# Substitutions in a minibinder against a Streptomyces STAS domain

A tyrosine projects from a helix of this Streptomyces STAS domain-containing protein, with an arginine one turn away and mostly nonpolar side chains nearby. An 86-residue minibinder was modelled against this surface. All structures and binding outcomes here were computed, and none was measured.

Target sequence: MEATHARTAQEAVVTLDPHRSTQNAPVWIAEAGGRHAVLAFSGTLDSDALQVLEELLMDPRLREPTDWTLEMSGLENIDLASAYALMRAVTRAPKPVSLTVRGARPAVHRVLRQAGLDTVVTYAE

Starting binder: SEEELSPEQKKALEEFEKAYKKIREEGGLSPEQQLEQAKEFVLEQFEKYPDAINPLMLLLFKYFPDAPQSEFTKFFQEIEERLRRQ

Co-folded model of the target and the binder:
């Protein structure tokens, strides 16, 4: 008996709110199957979005695909911390990831390049 | 470029490798303490060799693949702040 509800309640509020994911999610898994995953981005990835991004990058659906597409045509801005989080996720993947970035605006491109993603990425429209 | 690191970048990476070896071989450190020491060393190397930050970050990621993403949030923001200041 004892004190297990507090952890569960906190975890449910913070990590598993599907309404939060669908309401204003700045990033989500648009496709994940077989060898291919698509992460879609919209709006601005600021400090609040970094936690959402980090939680998404731990999703088990990203463990198997070796071909990742970052769909960034809806992304207006990204901070450097978020770009490093993406770099880490690609680097820690169990198999080498082929990374494609689609639709990134020049300002987003500059931040991704600053974080070093251009060493592992193919850019596309 | 990935195959053409400058001599200074190579030196920064070599010094990090030595520091990491010592951190791993030292008894009594939790994985969180090891990561914190490795982060501190990356910041020290960044100050000496600013152009080595990205390859240093890659080594940090390589050696701590199981650390939770939340352990990196403040660190990434610190790197961003330092880069903004030049």

The binder met the site with helix 3, helix 4 and the loop between them. Each design was compared with the working design, the best one up to that point, initially the starting binder. All substitutions were in the binder.

## p.Asp66Glu + p.Gln69Met

Asp66, in the loop, grazed target Arg88, while Gln69, on helix 4, hydrogen-bonded to it and lay against target Glu54 and Met58. Predicted affinity was essentially unchanged, and the pair was not kept. Glu66 made no steady contact, while Met69 reached target Leu50, Glu54, Tyr84, Ala85 and Arg88. Its wider packing may have offset the lost hydrogen bond.

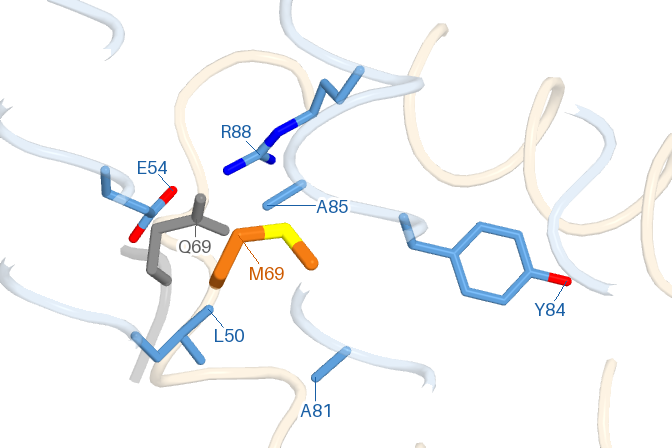
p.Gln69Met near target Leu50, Glu54 and Arg88, with the old binder laid onto the new pose (old side chain gray, new orange, target blue). The close-ups each come from a single predicted structure, whose polar contacts are dashed; only those that persist from model to model count as bonds in the text.

## p.Phe64Tyr + p.Phe76Trp

The loop backbone at Phe64 hydrogen-bonded to target Arg88, and Phe76, on helix 4, rested on target Ala81, Tyr84, Ala85 and Arg88. Computed binding went down sharply. Tyr64 kept its bond, and Trp76 added target Leu50 and a hydrogen bond to Glu54, although binder Pro65 lost its bond to target Arg92. These contacts did not readily explain so large a fall.

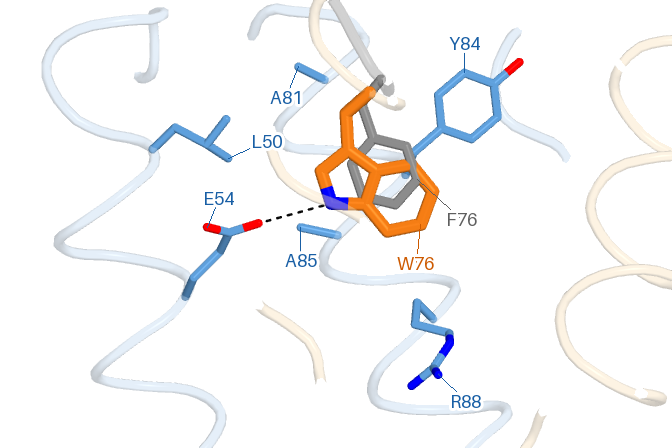
p.Phe76Trp among target Leu50, Glu54, Ala81 and Tyr84.

## p.Phe72Leu + p.Glu80Asp

On helix 4, Phe72 leaned on target Arg88. Glu80 touched target Leu80 and hydrogen-bonded to its backbone, close to the like charge of target Asp79. Predicted affinity fell. Leu72 still met the arginine, but the shorter Asp80 lost the hydrogen bond while remaining near Asp79, possibly leaving the repulsion uncompensated.

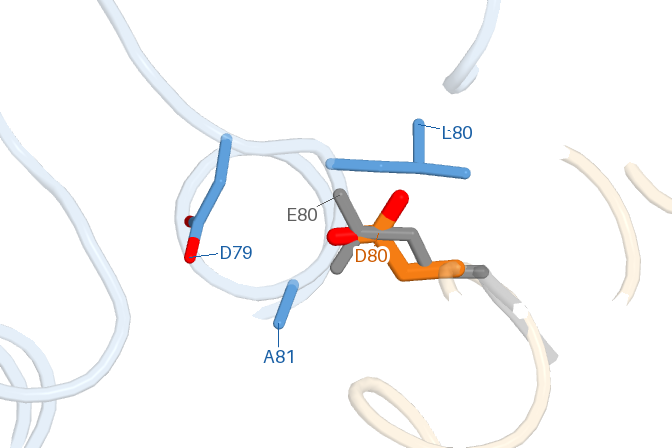
p.Glu80Asp beside target Asp79 and Leu80.

## p.Phe61Val + p.Pro65Ile

Phe61, on helix 3, covered target Met87, Arg88 and Thr91, and the backbone of loop residue Pro65 bonded to target Arg92. The pair lowered predicted affinity. Val61 kept the same partners, and Ile65 touched target Thr91 and bonded through its backbone to both arginines. A smaller side chain at 61 or a looser loop without proline could have been responsible.

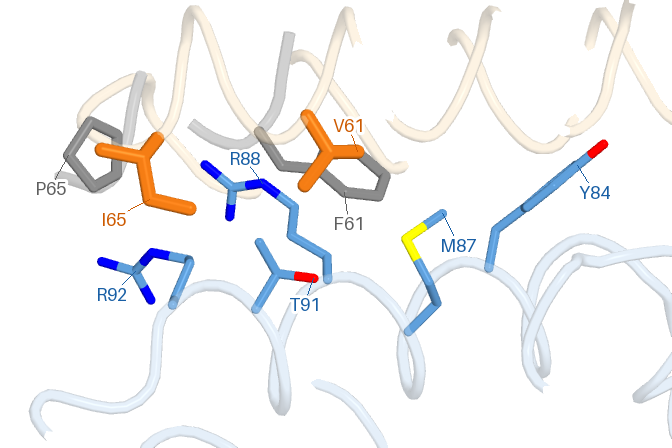
p.Phe61Val + p.Pro65Ile facing target Met87, Arg88, Thr91 and Arg92.

## p.Ile53Met + p.Phe61His

Ile53, on helix 3, only brushed target Tyr84, whereas Phe61 sat on the target patch around Met87. Computed binding went down steeply, and the complex could not be modelled reliably. Polar histidine may have suited that patch poorly, though its effect was not separated from that of Met53.

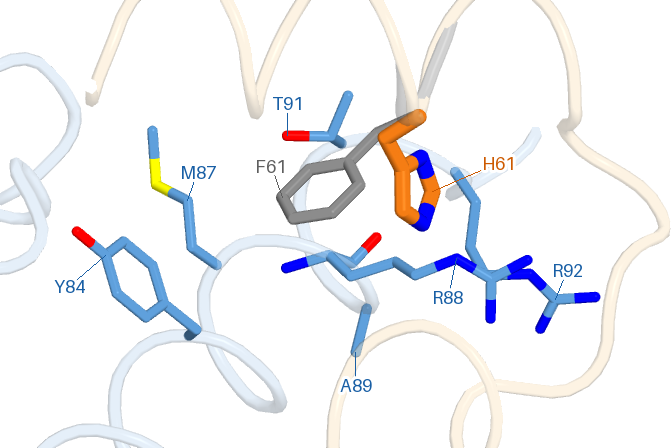
p.Phe61His laid onto the earlier pose, near target Met87, Arg88 and Thr91.

## p.Phe61Met + p.Phe76Asn

These substitutions removed the rings that lay on target Met87 and Tyr84, respectively. A large fall in predicted affinity followed, again without a dependable pose. Flexible methionine and small, polar asparagine probably could not replace two broad nonpolar faces.

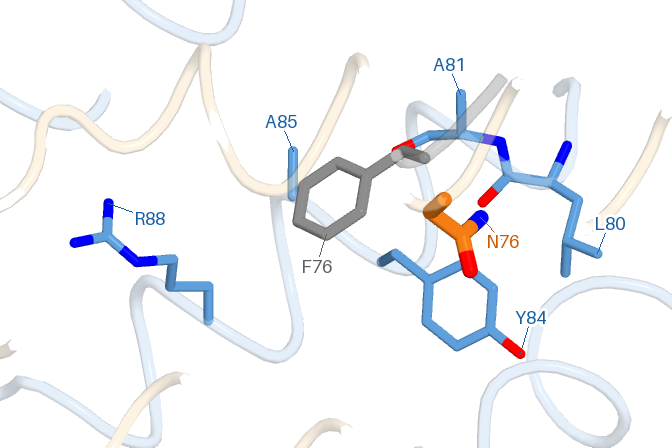
p.Phe76Asn laid onto the earlier pose, near target Ala81, Tyr84 and Ala85.

## p.Asn54Gln + p.Glu80Leu

Asn54, on helix 3, hydrogen-bonded to target Tyr84 and the backbone of Gln114, while Glu80 bonded to the backbone of target Leu80. Predicted affinity fell markedly, and the binder's placement became uncertain. The longer Gln54 may have crowded the target, and leucine could not reproduce the glutamate's hydrogen bond.

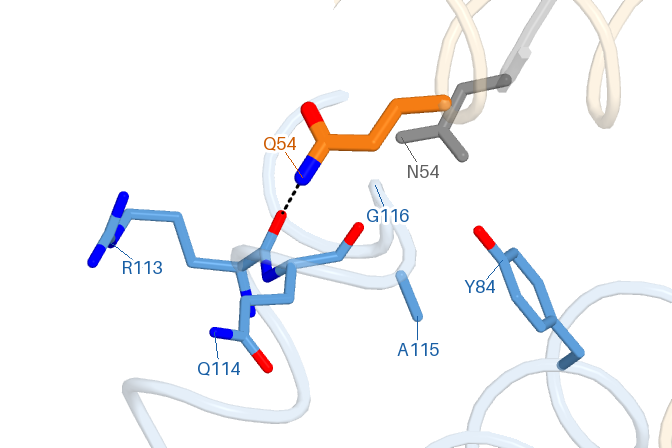
p.Asn54Gln near target Tyr84, Gln114 and Ala115.

## p.Leu58Ile + p.Phe76Arg

Leu58, on helix 3, contacted target Met87, and Phe76 occupied the surface beside target Ala81 and Tyr84. Computed binding went down. Ile58 retained its contact, but the pose shifted, with Arg76 lying along target Leu80 and Tyr84 and bonding to the Gln114 backbone. The charged side chain apparently could not take over the ring's nonpolar seat.

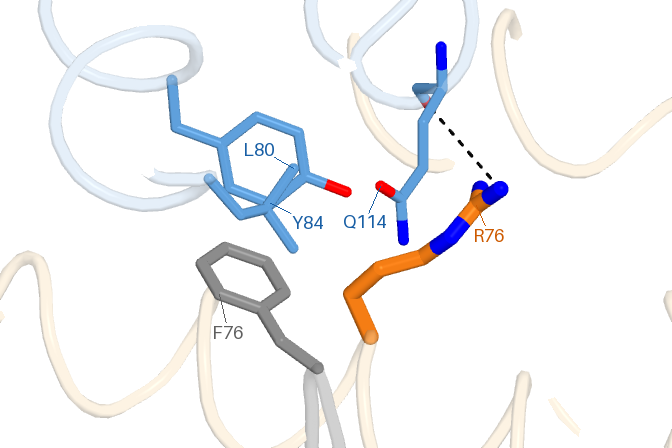
p.Phe76Arg with target Leu80, Tyr84 and Gln114, the old binder laid onto the new pose.

## p.Phe64Trp + p.Gln69Ile

Phe64 and Gln69 both hydrogen-bonded to target Arg88, and Gln69 also touched target Glu54 and Met58. Predicted affinity rose, and this became the working design. Trp64 only skimmed Arg88, while Ile69 settled against target Leu50, Glu54 and Ala85, with a backbone bond to Glu54. Compact nonpolar packing plausibly outweighed the lost bonds, although neither substitution was tested alone.

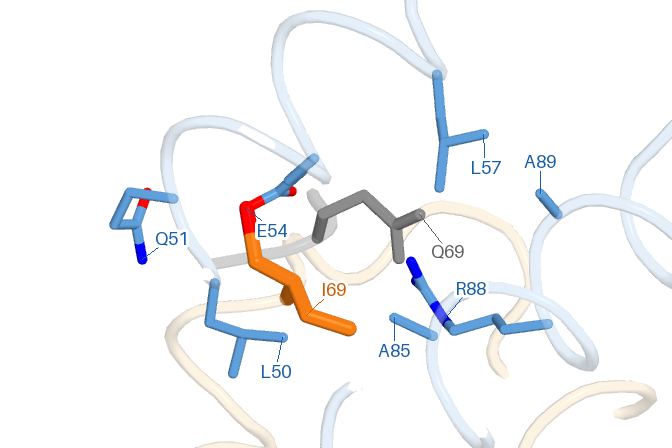
p.Gln69Ile among target Leu50, Glu54, Ala85 and Arg88.

## p.Ile69Phe + p.Gln77Glu

Ile69 spanned target Leu50, Glu54 and Ala85, and Gln77, further along helix 4, grazed target Ser47. Computed binding went far down. Phe69 retained only Glu54, and Glu77 had no lasting partner. The rigid ring may have been too bulky for the space that isoleucine filled.

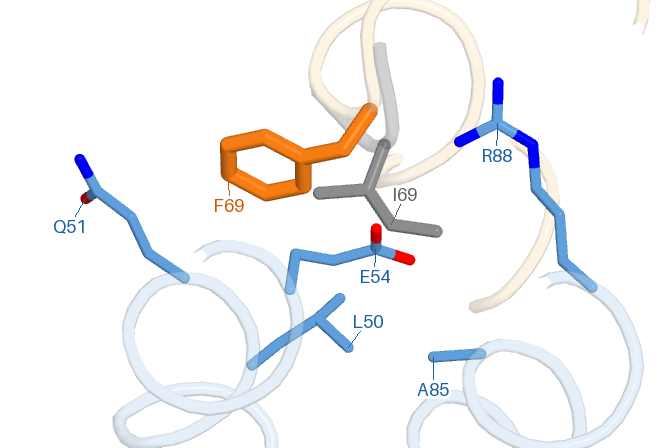
p.Ile69Phe near target Leu50, Glu54 and Ala85.

## p.Ile69Asp + p.Thr73Leu

Ile69 and Thr73, a turn apart on helix 4, both touched target Leu50. With their replacement, predicted affinity fell. Leu73 kept that contact, and Asp69 formed a salt bridge with target Arg88 but sat close to target Glu54. Repulsion and lost nonpolar packing probably cost more than the bridge returned.

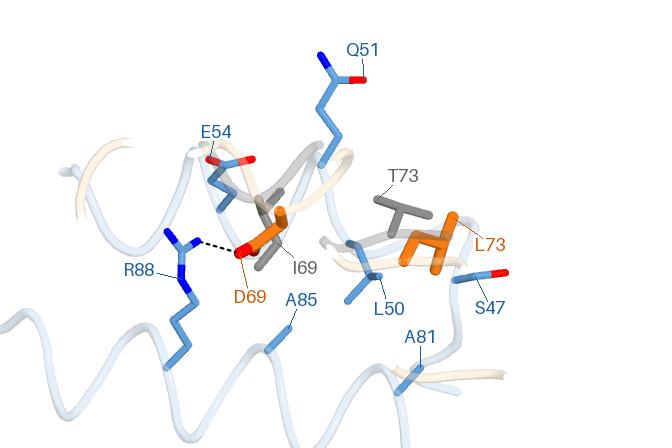
p.Ile69Asp + p.Thr73Leu near target Leu50, Glu54 and Arg88.

## p.Asn54Gly + p.Leu58Val

Asn54 bonded to target Tyr84 and Gln114 and touched Ala115, while Leu58 met target Met87. Computed binding went up, and the pair was carried into the working design. Gly54 made only light contacts around target Ala115 and Gly116, but Val58 reached target Thr119 as well as Met87, and binder Met57 and Phe61 joined it on Met87. The smaller residues may have let helix 3 sit closer.

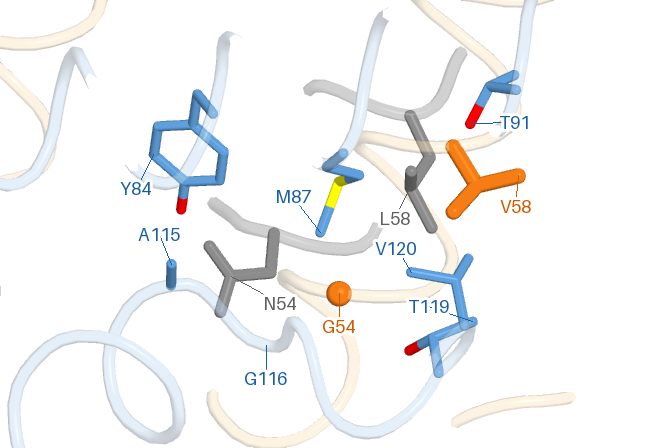
p.Asn54Gly + p.Leu58Val facing target Met87, Ala115, Gly116 and Thr119.

## p.Ser70Arg + p.Phe76Ile

Ser70, on helix 4, had no steady target contact, and Phe76 now rested on target Ala81 and Tyr84. Predicted affinity fell steeply. Arg70 formed a salt bridge with target Glu54, and Ile76 touched target Leu80, Ala81 and Tyr84. However, helix 3 lost contacts with target Met87, Thr91 and Thr119, suggesting a poorer fit across the site.

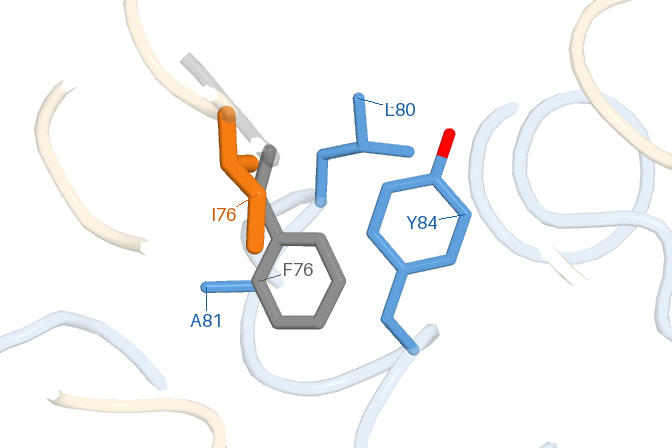
p.Phe76Ile against target Leu80, Ala81 and Tyr84.

## p.Leu13Ala + p.Ser70Arg

Neither Leu13, on helix 1, nor Ser70 engaged the target consistently. Computed binding stayed about level, and the working design was retained. Ala13 and Arg70 made no steady contacts either. Since Arg70 was tolerated here, Ile76 was the likelier cause of the preceding fall.

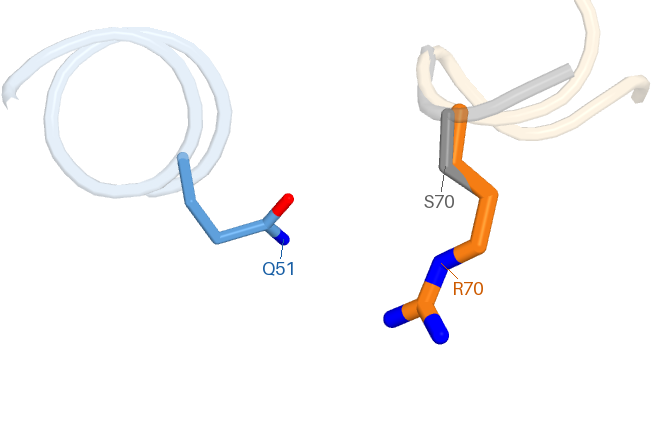
p.Ser70Arg near target Gln51.

## p.Phe46Trp + p.Phe76Ile

Phe46, on helix 2, had no regular target partner, whereas Phe76 lay on target Ala81 and Tyr84. The result was a large fall in predicted affinity. Trp46 stayed off the target, and Ile76 again touched target Leu80, Ala81 and Tyr84, while binder Met57 and Phe61 each lost a contact. Branched isoleucine may have supported the pose less well than a flat ring.

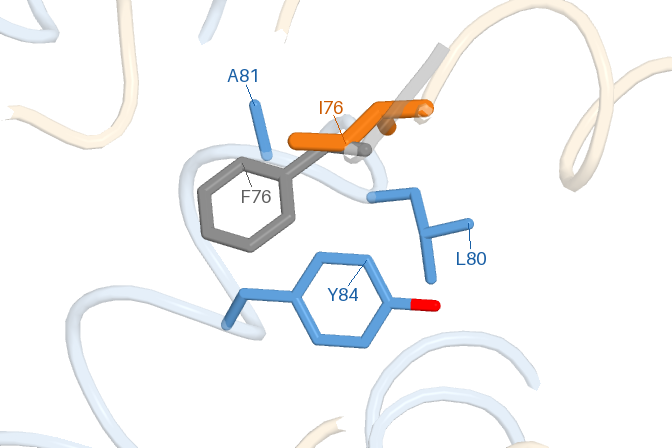
p.Phe76Ile beside target Leu80, Ala81 and Tyr84.

## p.Ile53Leu + p.Gly54Ser

Ile53 lightly touched target Tyr84, Gln114 and Ala115, and Gly54 skimmed target Met87, Ala115, Gly116 and Thr119. Computed binding went down. Both replacements made only faint contacts, and binder Met57 and Val58 lost target Met87 and Thr119, respectively. Even serine may have held helix 3 away, consistent with the earlier results for asparagine and glutamine.

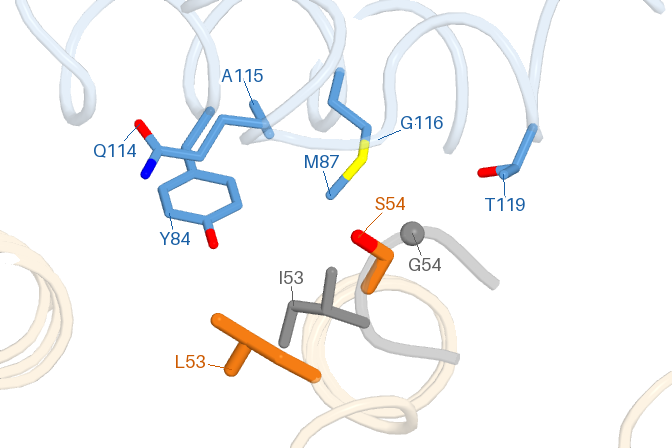
p.Ile53Leu + p.Gly54Ser near target Tyr84, Ala115 and Gly116.

## p.Ile53Leu + p.Phe76Ile

Both Ile53 and Phe76 met target Tyr84, the former only faintly. Predicted affinity fell a long way. Leu53 remained peripheral, Ile76 found the same partners as before, and helix 3 again lost contacts with target Met87 and Thr119. Leu53 had also appeared in the previous design, so it may have shared the cost.

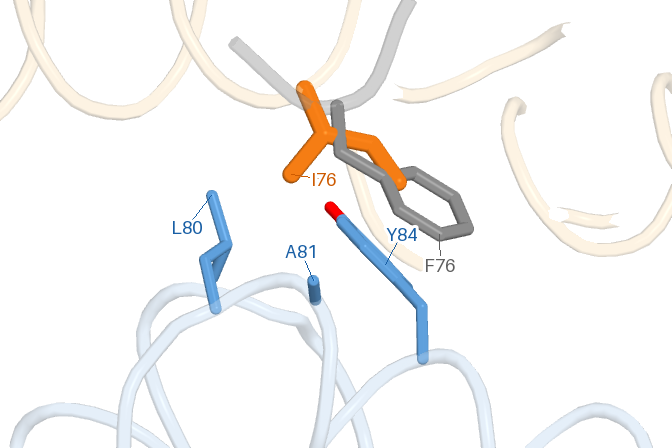
p.Phe76Ile with target Leu80, Ala81 and Tyr84.

## p.Glu80Gln + p.Leu83Gln

Near the end of helix 4, Glu80 and Leu83 both lay against target Leu80, and Leu83 also met target Gln114. Computed binding went down sharply. Gln83 bonded to the Gln114 backbone but left Leu80, which Gln80 only grazed and binder Ile79 also lost. One new hydrogen bond probably could not repay the uncovering of this leucine.

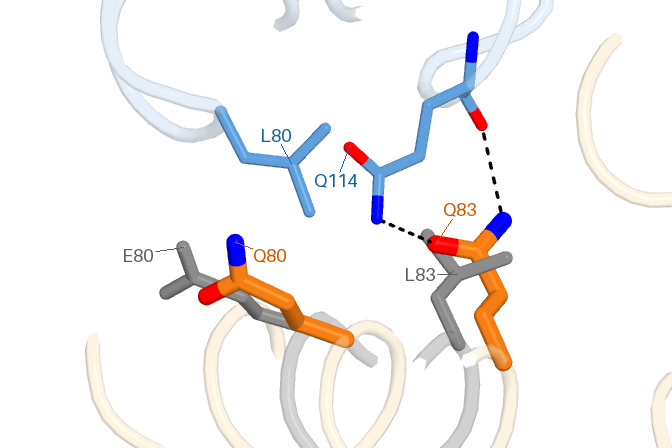
p.Glu80Gln + p.Leu83Gln near target Leu80 and Gln114.

## p.Phe76Ile + p.Arg84Lys

Phe76 contacted target Ala81 and Tyr84, while binder Arg84, on helix 4, had no steady partner. Predicted affinity fell heavily. Lys84 was likewise unengaged, Ile76 again added target Leu80, and binder Met57 and Val58 both left target Met87. Ile76 had now accompanied a large fall with four different partner substitutions, strongly implicating loss of the ring.

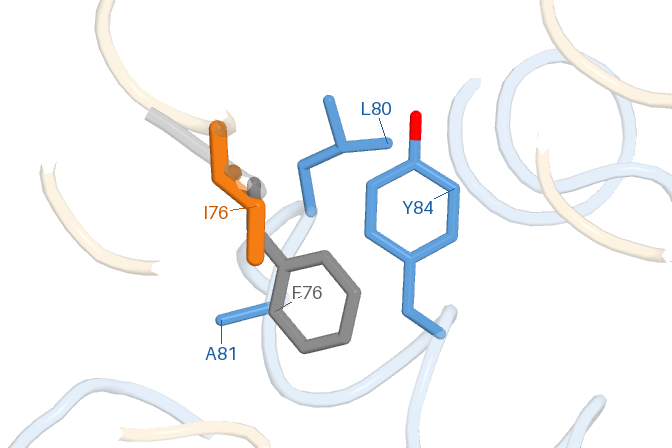
p.Phe76Ile next to target Leu80, Ala81 and Tyr84.

## What the target wants from a binder

The best design carried p.Asn54Gly + p.Leu58Val + p.Phe64Trp + p.Gln69Ile. Its predicted affinity was far above that of the starting binder, and its interface was modelled with confidence.

Final binder: SEEELSPEQKKALEEFEKAYKKIREEGGLSPEQQLEQAKEFVLEQFEKYPDAIGPLMVLLFKYWPDAPISEFTKFFQEIEERLRRQ

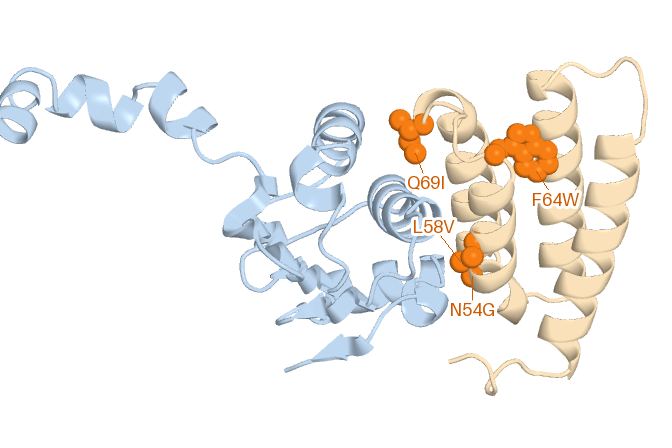
The final complex, with the target pale blue, the binder pale orange and side chains that differ from the start as orange spheres.

The predictions favored nonpolar packing around target Tyr84, Met87 and Arg88, anchored by phenylalanines at binder positions 61 and 76. Every design that replaced either ring had lower computed binding. On helix 3, they favored Gly54 together with Val58, which left Met57, Val58 and Phe61 gathered on target Met87.

At binder position 69, the preferred side chain was a compact, nonpolar isoleucine against target Leu50 and Ala85, introduced together with Trp64. Binder Ile79, Glu80 and Leu83 covered target Leu80, while the loop backbone at Ala67 and Pro65 bonded to target Arg88 and Arg92, respectively.

With the caveat that all substitutions came in pairs, the predictions argued against added bulk at binder position 54, a ring or negative charge at 69, and a polar residue at 83. New hydrogen bonds and salt bridges did not raise predicted affinity where nonpolar packing was given up.